Researcher: The target is a bacterial DUF2442 domain-containing protein: MPISAIARDPTAVEVTVTDDRLVVVLADGREIAAPLVWFPRLIEASAEARGNWRLIGRGQGIHWPDIDEDVSVASLLKAS

The starting nanobody, numbered sequentially along its chain, is: QVQLQESGGGLVQAGGSLRLSCAASGRITSDYIFGWFRQAPGTEREFVAAILLRTGTTYYADSVKGRFTISIDKAKNTVYLQMNSLKPEDTAVYYCAAKDARDSNLDNVYWGQGTQVTVSS

Modeller: Every verdict on binding here, like every structure, comes from computation rather than measurement.

Researcher: What does Ile33 to Trp do in the binder's CDR1?

Modeller: Predicted binding is weaker, so Ile33 stays. Isoleucine rests against the target's Trp38 and Pro40, whereas the tryptophan design cannot be placed reliably on the target. The double ring is probably too bulky for that space.

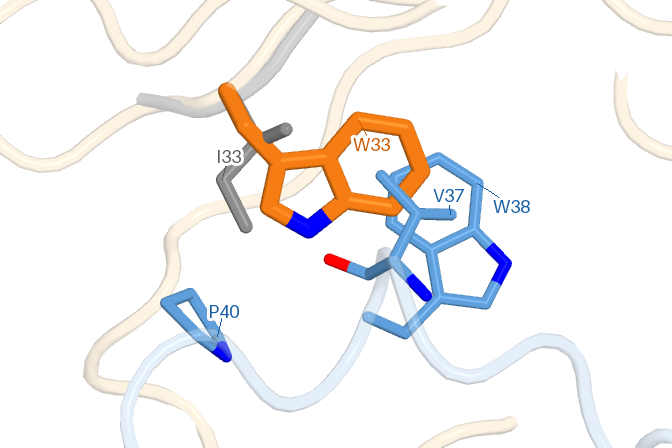
Ile33 to Trp laid onto the parent's pose, with the old side chain gray, the new one orange and target Val37, Trp38 and Pro40 blue. Throughout, dashed lines are the polar contacts of just the one model drawn; the text follows the consensus of the predictions, so the two can differ.

Researcher: What about Tyr59 to Val in CDR2?

Modeller: Predicted binding is about the same, and the parent sequence keeps Tyr59. Tyrosine touches target Ile43 and hydrogen-bonds to target Glu44; valine retains only the Ile43 contact. Elsewhere, binder Leu52 and Thr55 pick up that glutamate and Phe47 reaches target Asp20, while some contacts with target Trp38 and Ser75 disappear. The gains and losses may cancel.

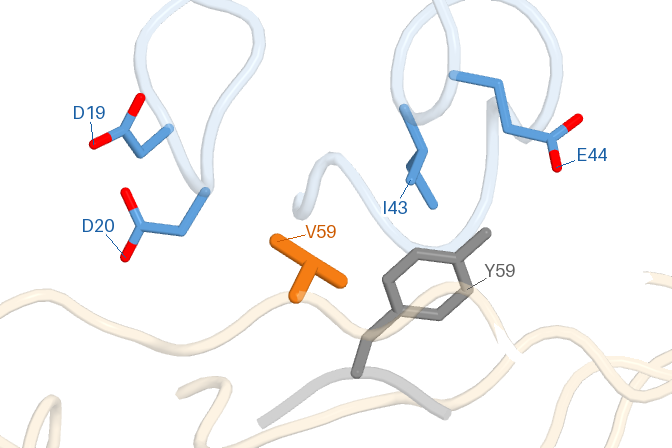
Tyr59 to Val, with target Asp19, Asp20, Ile43 and Glu44.

Researcher: And Arg102 to Tyr in CDR3?

Modeller: Predicted binding is stronger, and this design becomes the parent sequence. Arginine has no lasting contact with the target, but tyrosine lies against its Pro40. Aromatic rings stack well on proline, which plausibly explains the gain.

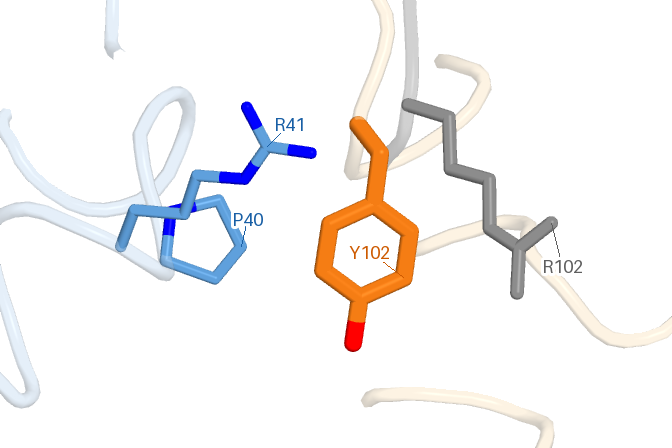
Arg102 to Tyr, with target Pro40 and Arg41.

Researcher: Suppose Tyr59 to Met comes with Ser104 to Gly and Leu106 to Val in CDR3.

Modeller: Together they are expected to hurt, and none is kept. In the parent sequence, Tyr59 touches target Ile43, Ser104 hydrogen-bonds to target Glu69 and the Asp70 backbone, and Leu106 nestles among target Trp38, Phe39 and Ala79. The new design has no dependable bound structure. Removing a hydroxyl or shortening the leucine could each cost contacts, but the three effects cannot be separated.

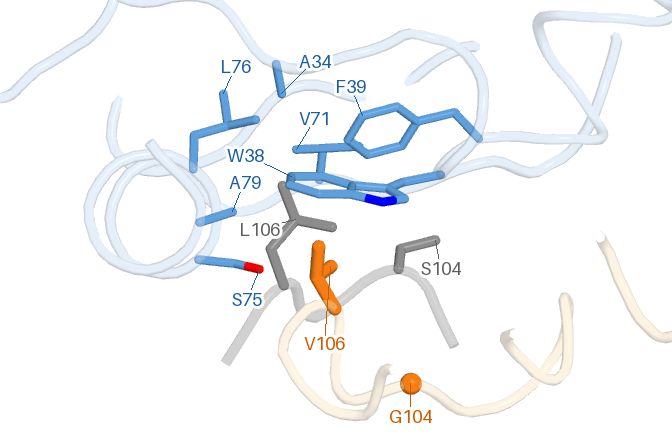
Leu106 to Val and Ser104 to Gly, with target residues including Trp38, Phe39, Ser75 and Ala79.

Researcher: How does Ile33 to Leu fare?

Modeller: It improves predicted binding and is carried forward. Isoleucine here touches only target Trp38, while leucine reaches Val37 as well. The two are the same size, so moving the branch outward seems to give a better fit without tryptophan's bulk.

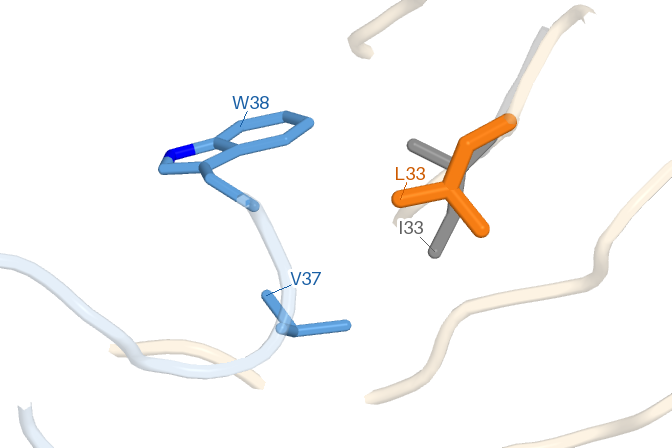
Ile33 to Leu, with target Val37 and Trp38.

Researcher: What happens with Val109 to Ile in CDR3?

Modeller: Predicted binding is essentially unchanged, so Val109 remains. Both side chains lean on target Trp38, and the extra carbon finds no new partner.

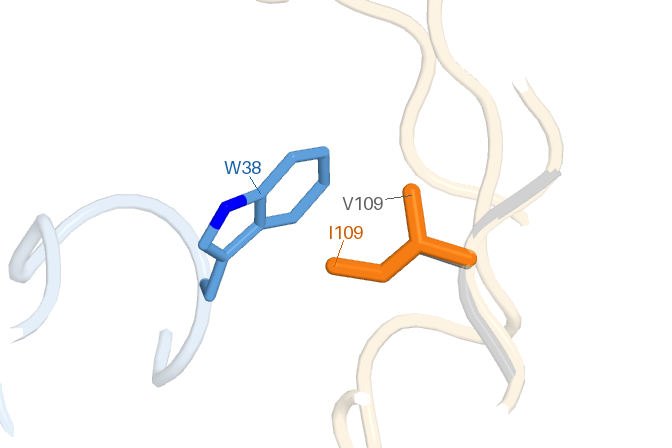
Val109 to Ile, with target Trp38.

Researcher: What about Ala50 to Leu in CDR2, together with Leu106 to Trp and Val109 to Leu?

Modeller: Predicted binding is far weaker, and the design is dropped. Beforehand, Ala50 just grazes target Val37 and Val109 touches target Trp38. Leu106 sits against target Trp38, Phe39 and Ala79, with a hydrogen bond from its backbone to Ser75. With all three enlarged, no trustworthy placement emerges. Crowding is a likely cause, though no single mutation can be blamed.

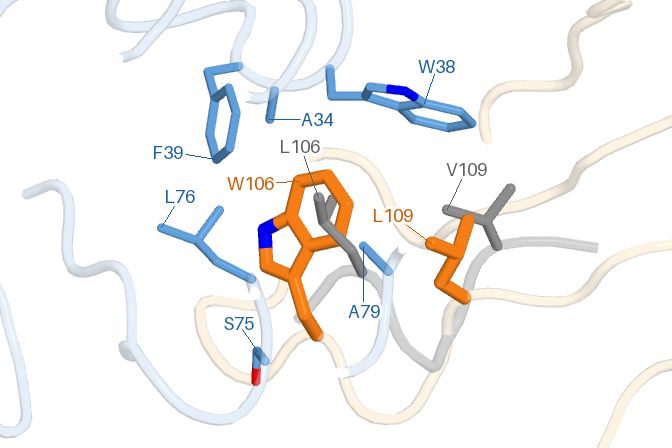
Leu106 to Trp and Val109 to Leu, with target residues including Trp38, Phe39, Leu76 and Ala79.

Researcher: And Asp100 to Leu in CDR3?

Modeller: This is expected to help, and Leu100 joins the parent sequence. Neither residue contacts the target consistently, so the contacts do not explain the gain. An effect on the loop's shape or charge is possible.

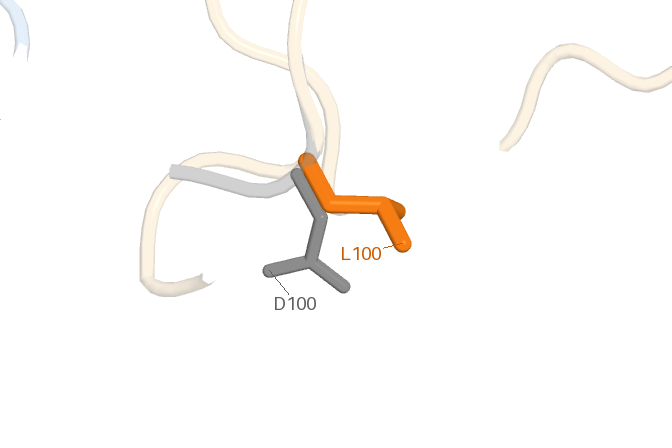
Asp100 to Leu, with no target residue close enough to draw.

Researcher: With Leu100 in place, what does Val109 to Ile do?

Modeller: It again leaves predicted binding about level and is not adopted. Either branched side chain supplies a hydrophobic contact with target Trp38.

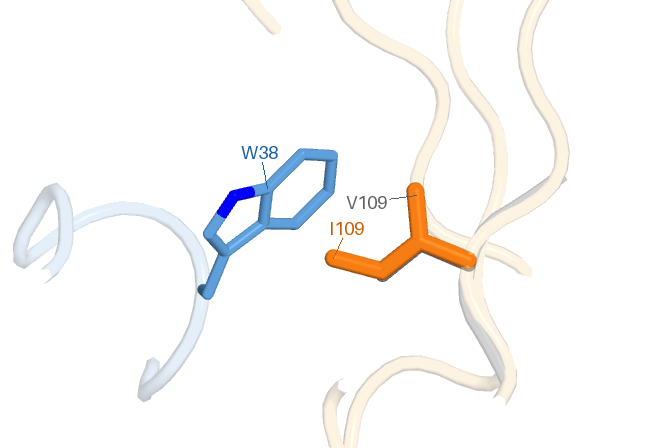
Val109 to Ile beside target Trp38.

Researcher: Suppose Thr55 to Ser in CDR2 is combined with Asp107 to Glu and Val109 to Ile in CDR3.

Modeller: Predicted binding is improved, and all three enter the parent sequence. Position 55 has no stable target contact either way, both acids at 107 touch target Lys78 and form a salt bridge with it, and position 109 stays on target Trp38. Hydrogen bonds from binder Ser104 to target Glu69, and from binder Asn105 and Leu106 to target Ser75, are actually lost. The contacts therefore offer no clear explanation, and the credit belongs to the combination.

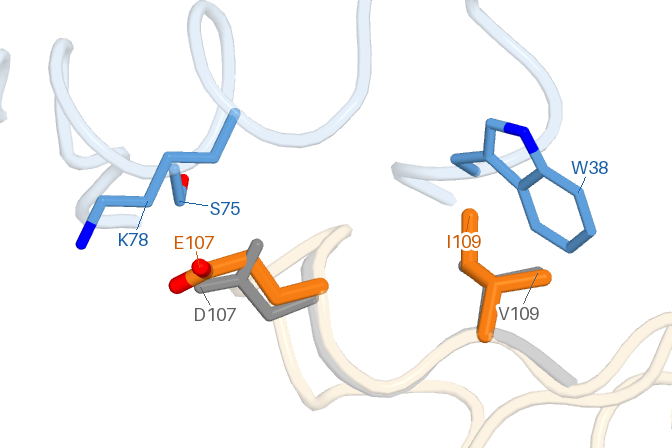
Asp107 to Glu and Val109 to Ile, with target Trp38, Ser75 and Lys78.

Researcher: What comes of Ser30 to Asp in CDR1?

Modeller: There is little change in predicted binding, so Ser30 stays. Neither residue engages the target steadily, leaving the added charge without a partner there.

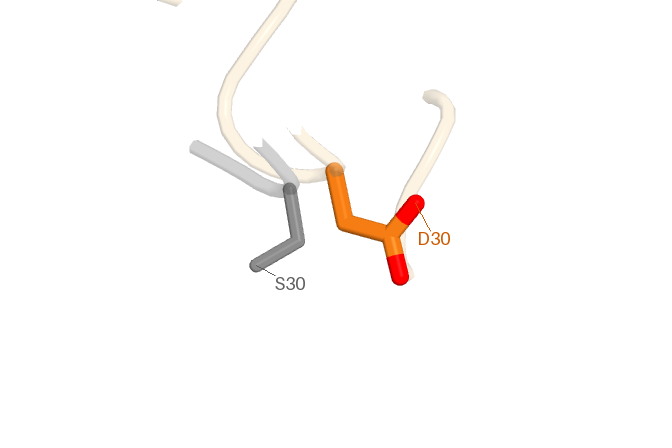
Ser30 to Asp, with no target residue near enough to show.

Researcher: How about Glu107 to His?

Modeller: Predicted binding is reduced, and Glu107 is retained. Histidine still touches target Lys78 but forms no salt bridge. That loss need not be the cause, since the rigid ring may itself sit poorly beside the lysine.

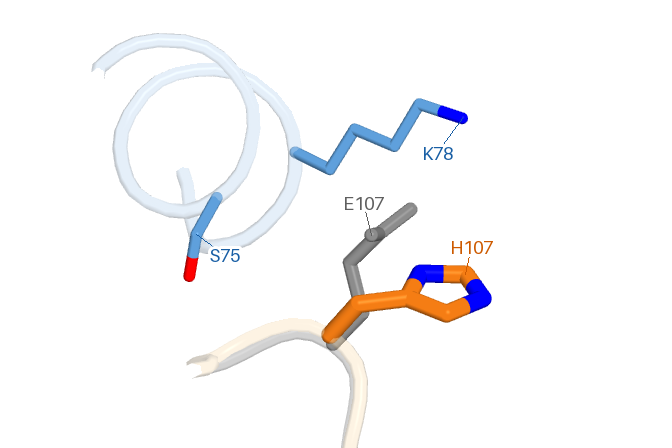
Glu107 to His, with target Ser75 and Lys78.

Researcher: And Leu53 to Ser in CDR2?

Modeller: Predicted binding holds roughly steady, and the parent sequence keeps Leu53. Neither the hydrophobic side chain nor the small polar one has a persistent target contact, which may explain the tolerance.

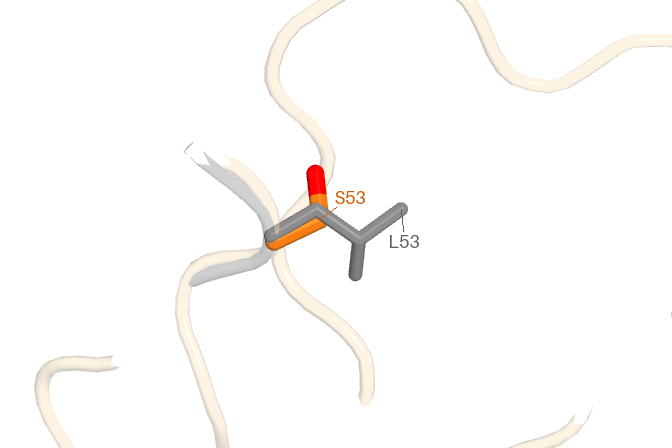
Leu53 to Ser, with no target residue within drawing range.

Researcher: What does Tyr32 to Phe do in CDR1?

Modeller: It is expected neither to help nor to hurt, and is not kept. The mutation removes a hydroxyl from a ring that has no regular contact with the target before or after.

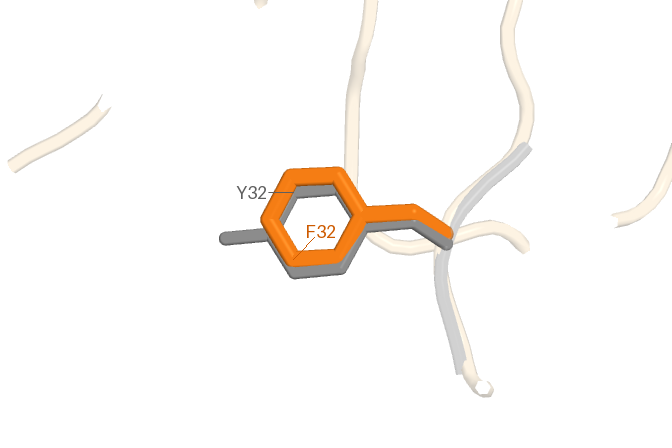
Tyr32 to Phe, with no target residue close enough to appear.

Researcher: What if Ile109 goes back to Val?

Modeller: Predicted binding is much the same, so Ile109 remains. Both touch target Trp38. This suggests that the earlier gain from three mutations owes more to Ser55, Glu107 or both than to the isoleucine.

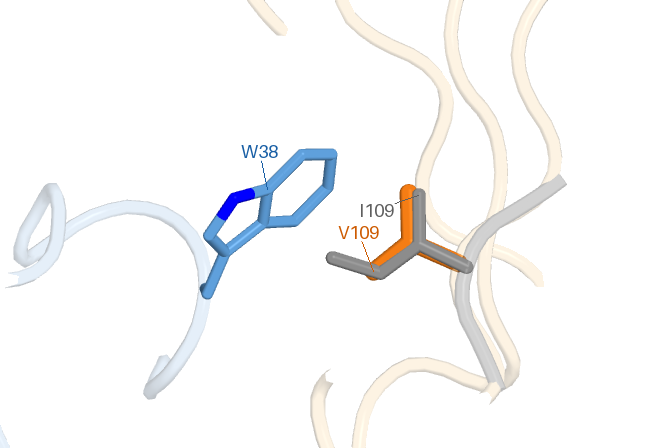
Ile109 to Val, with target Trp38.

Researcher: How does a design with Tyr32 to Phe, Arg54 to Ile in CDR2, and Tyr102 to Arg compare?

Modeller: Its predicted binding is weaker, and the parent sequence stands. Positions 32 and 54 make no sustained target contact in either design. Tyr102 lies against target Pro40 and Arg41. Arginine loses the proline and, although it touches Arg41 and hydrogen-bonds to it through its own backbone, brings two positive charges together. Binder Ser104 also regains its hydrogen bond to target Glu69. Position 102 is the likeliest cause, given its earlier result alone, but a contribution from Ile54 cannot be excluded.

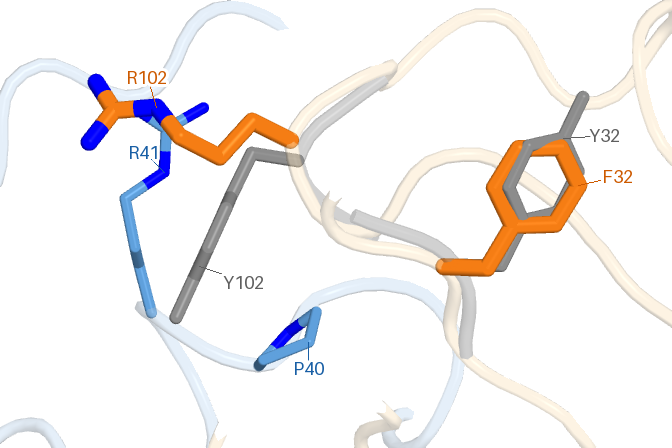
Tyr102 to Arg and Tyr32 to Phe, with target Pro40 and Arg41.

Researcher: What about Ser104 to Glu?

Modeller: That mutation is expected to hurt, so Ser104 stays. Serine touches target Phe39 and hydrogen-bonds to the Asp70 backbone. Glutamate keeps that bond and adds a salt bridge to target Arg41, while binder Asn105 and Leu106 regain hydrogen bonds to target Ser75. However, it leaves Phe39 and presses against the target's acidic Glu69 and Asp70. Repulsion there probably outweighs the new bonds.

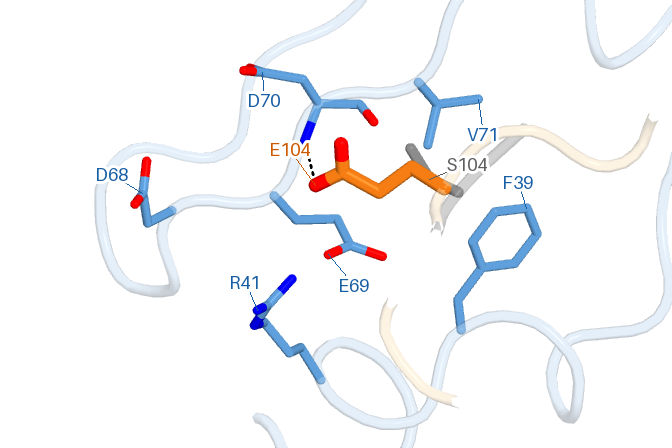
Ser104 to Glu, with target residues including Phe39, Arg41, Glu69 and Asp70.

Researcher: And Glu107 to Ser?

Modeller: Predicted binding is about unchanged, and Glu107 is kept. Serine touches target Lys78 without a salt bridge, while binder Asn105 and the Leu106 backbone gain hydrogen bonds to target Ser75, perhaps compensating. The bridge thus appears dispensable, and its loss alone is unlikely to explain the histidine result.

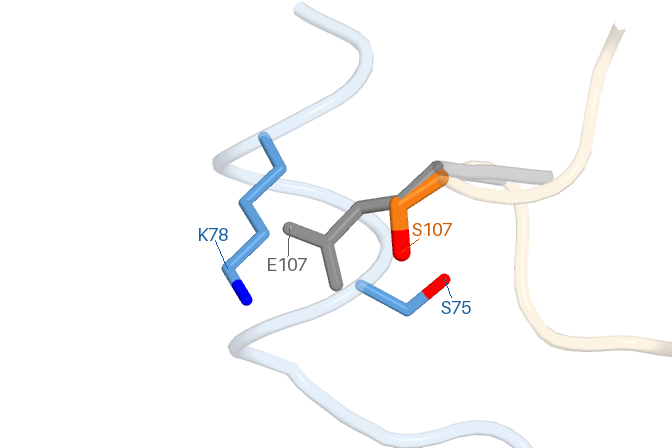
Glu107 to Ser, with target Ser75 and Lys78.

Researcher: Which design is best overall?

Modeller: It carries Ile33 to Leu, Thr55 to Ser, Asp100 to Leu, Arg102 to Tyr, Asp107 to Glu and Val109 to Ile, and its predicted binding is far stronger than the starting nanobody's, with a confidently modelled interface. Its sequence is: QVQLQESGGGLVQAGGSLRLSCAASGRITSDYLFGWFRQAPGTEREFVAAILLRSGTTYYADSVKGRFTISIDKAKNTVYLQMNSLKPEDTAVYYCAAKLAYDSNLENIYWGQGTQVTVSS

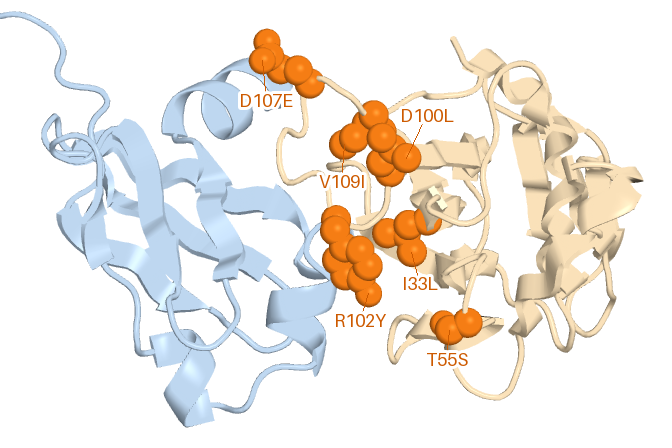
The whole final complex, with the target pale blue, the binder pale orange and side chains that differ from the start as orange spheres.

Researcher: What does this target want from a binder?

Modeller: The predictions favor a close hydrophobic fit around the target's Val37 and Trp38. Binder Leu33, Ala97, Lys99, Leu106 and Ile109 surround Trp38 together with framework Phe37 and Trp111, and Lys99 also hydrogen-bonds to its backbone. Binder Phe47 and Tyr59 help cover Val37, with the tyrosine extending to target Ile43 and Glu44.

Within the binder, they favor leucine at 33 and tyrosine at 102, where the ring meets target Pro40 and Arg41. Small, neutral serine suits 104, beside the target's acidic residues. Valine or isoleucine serves at 109, and glutamate or serine at 107, facing target Lys78. Leucine is preferred to aspartate at 100 for reasons the contacts do not reveal.

They disfavor tryptophan at 33, arginine at 102, glutamate at 104 and histidine at 107. Both combinations that replace Leu106 reduce predicted binding, so keeping it is prudent, although its role is never isolated. Above all, they argue against enlarging positions 50, 106 and 109 together.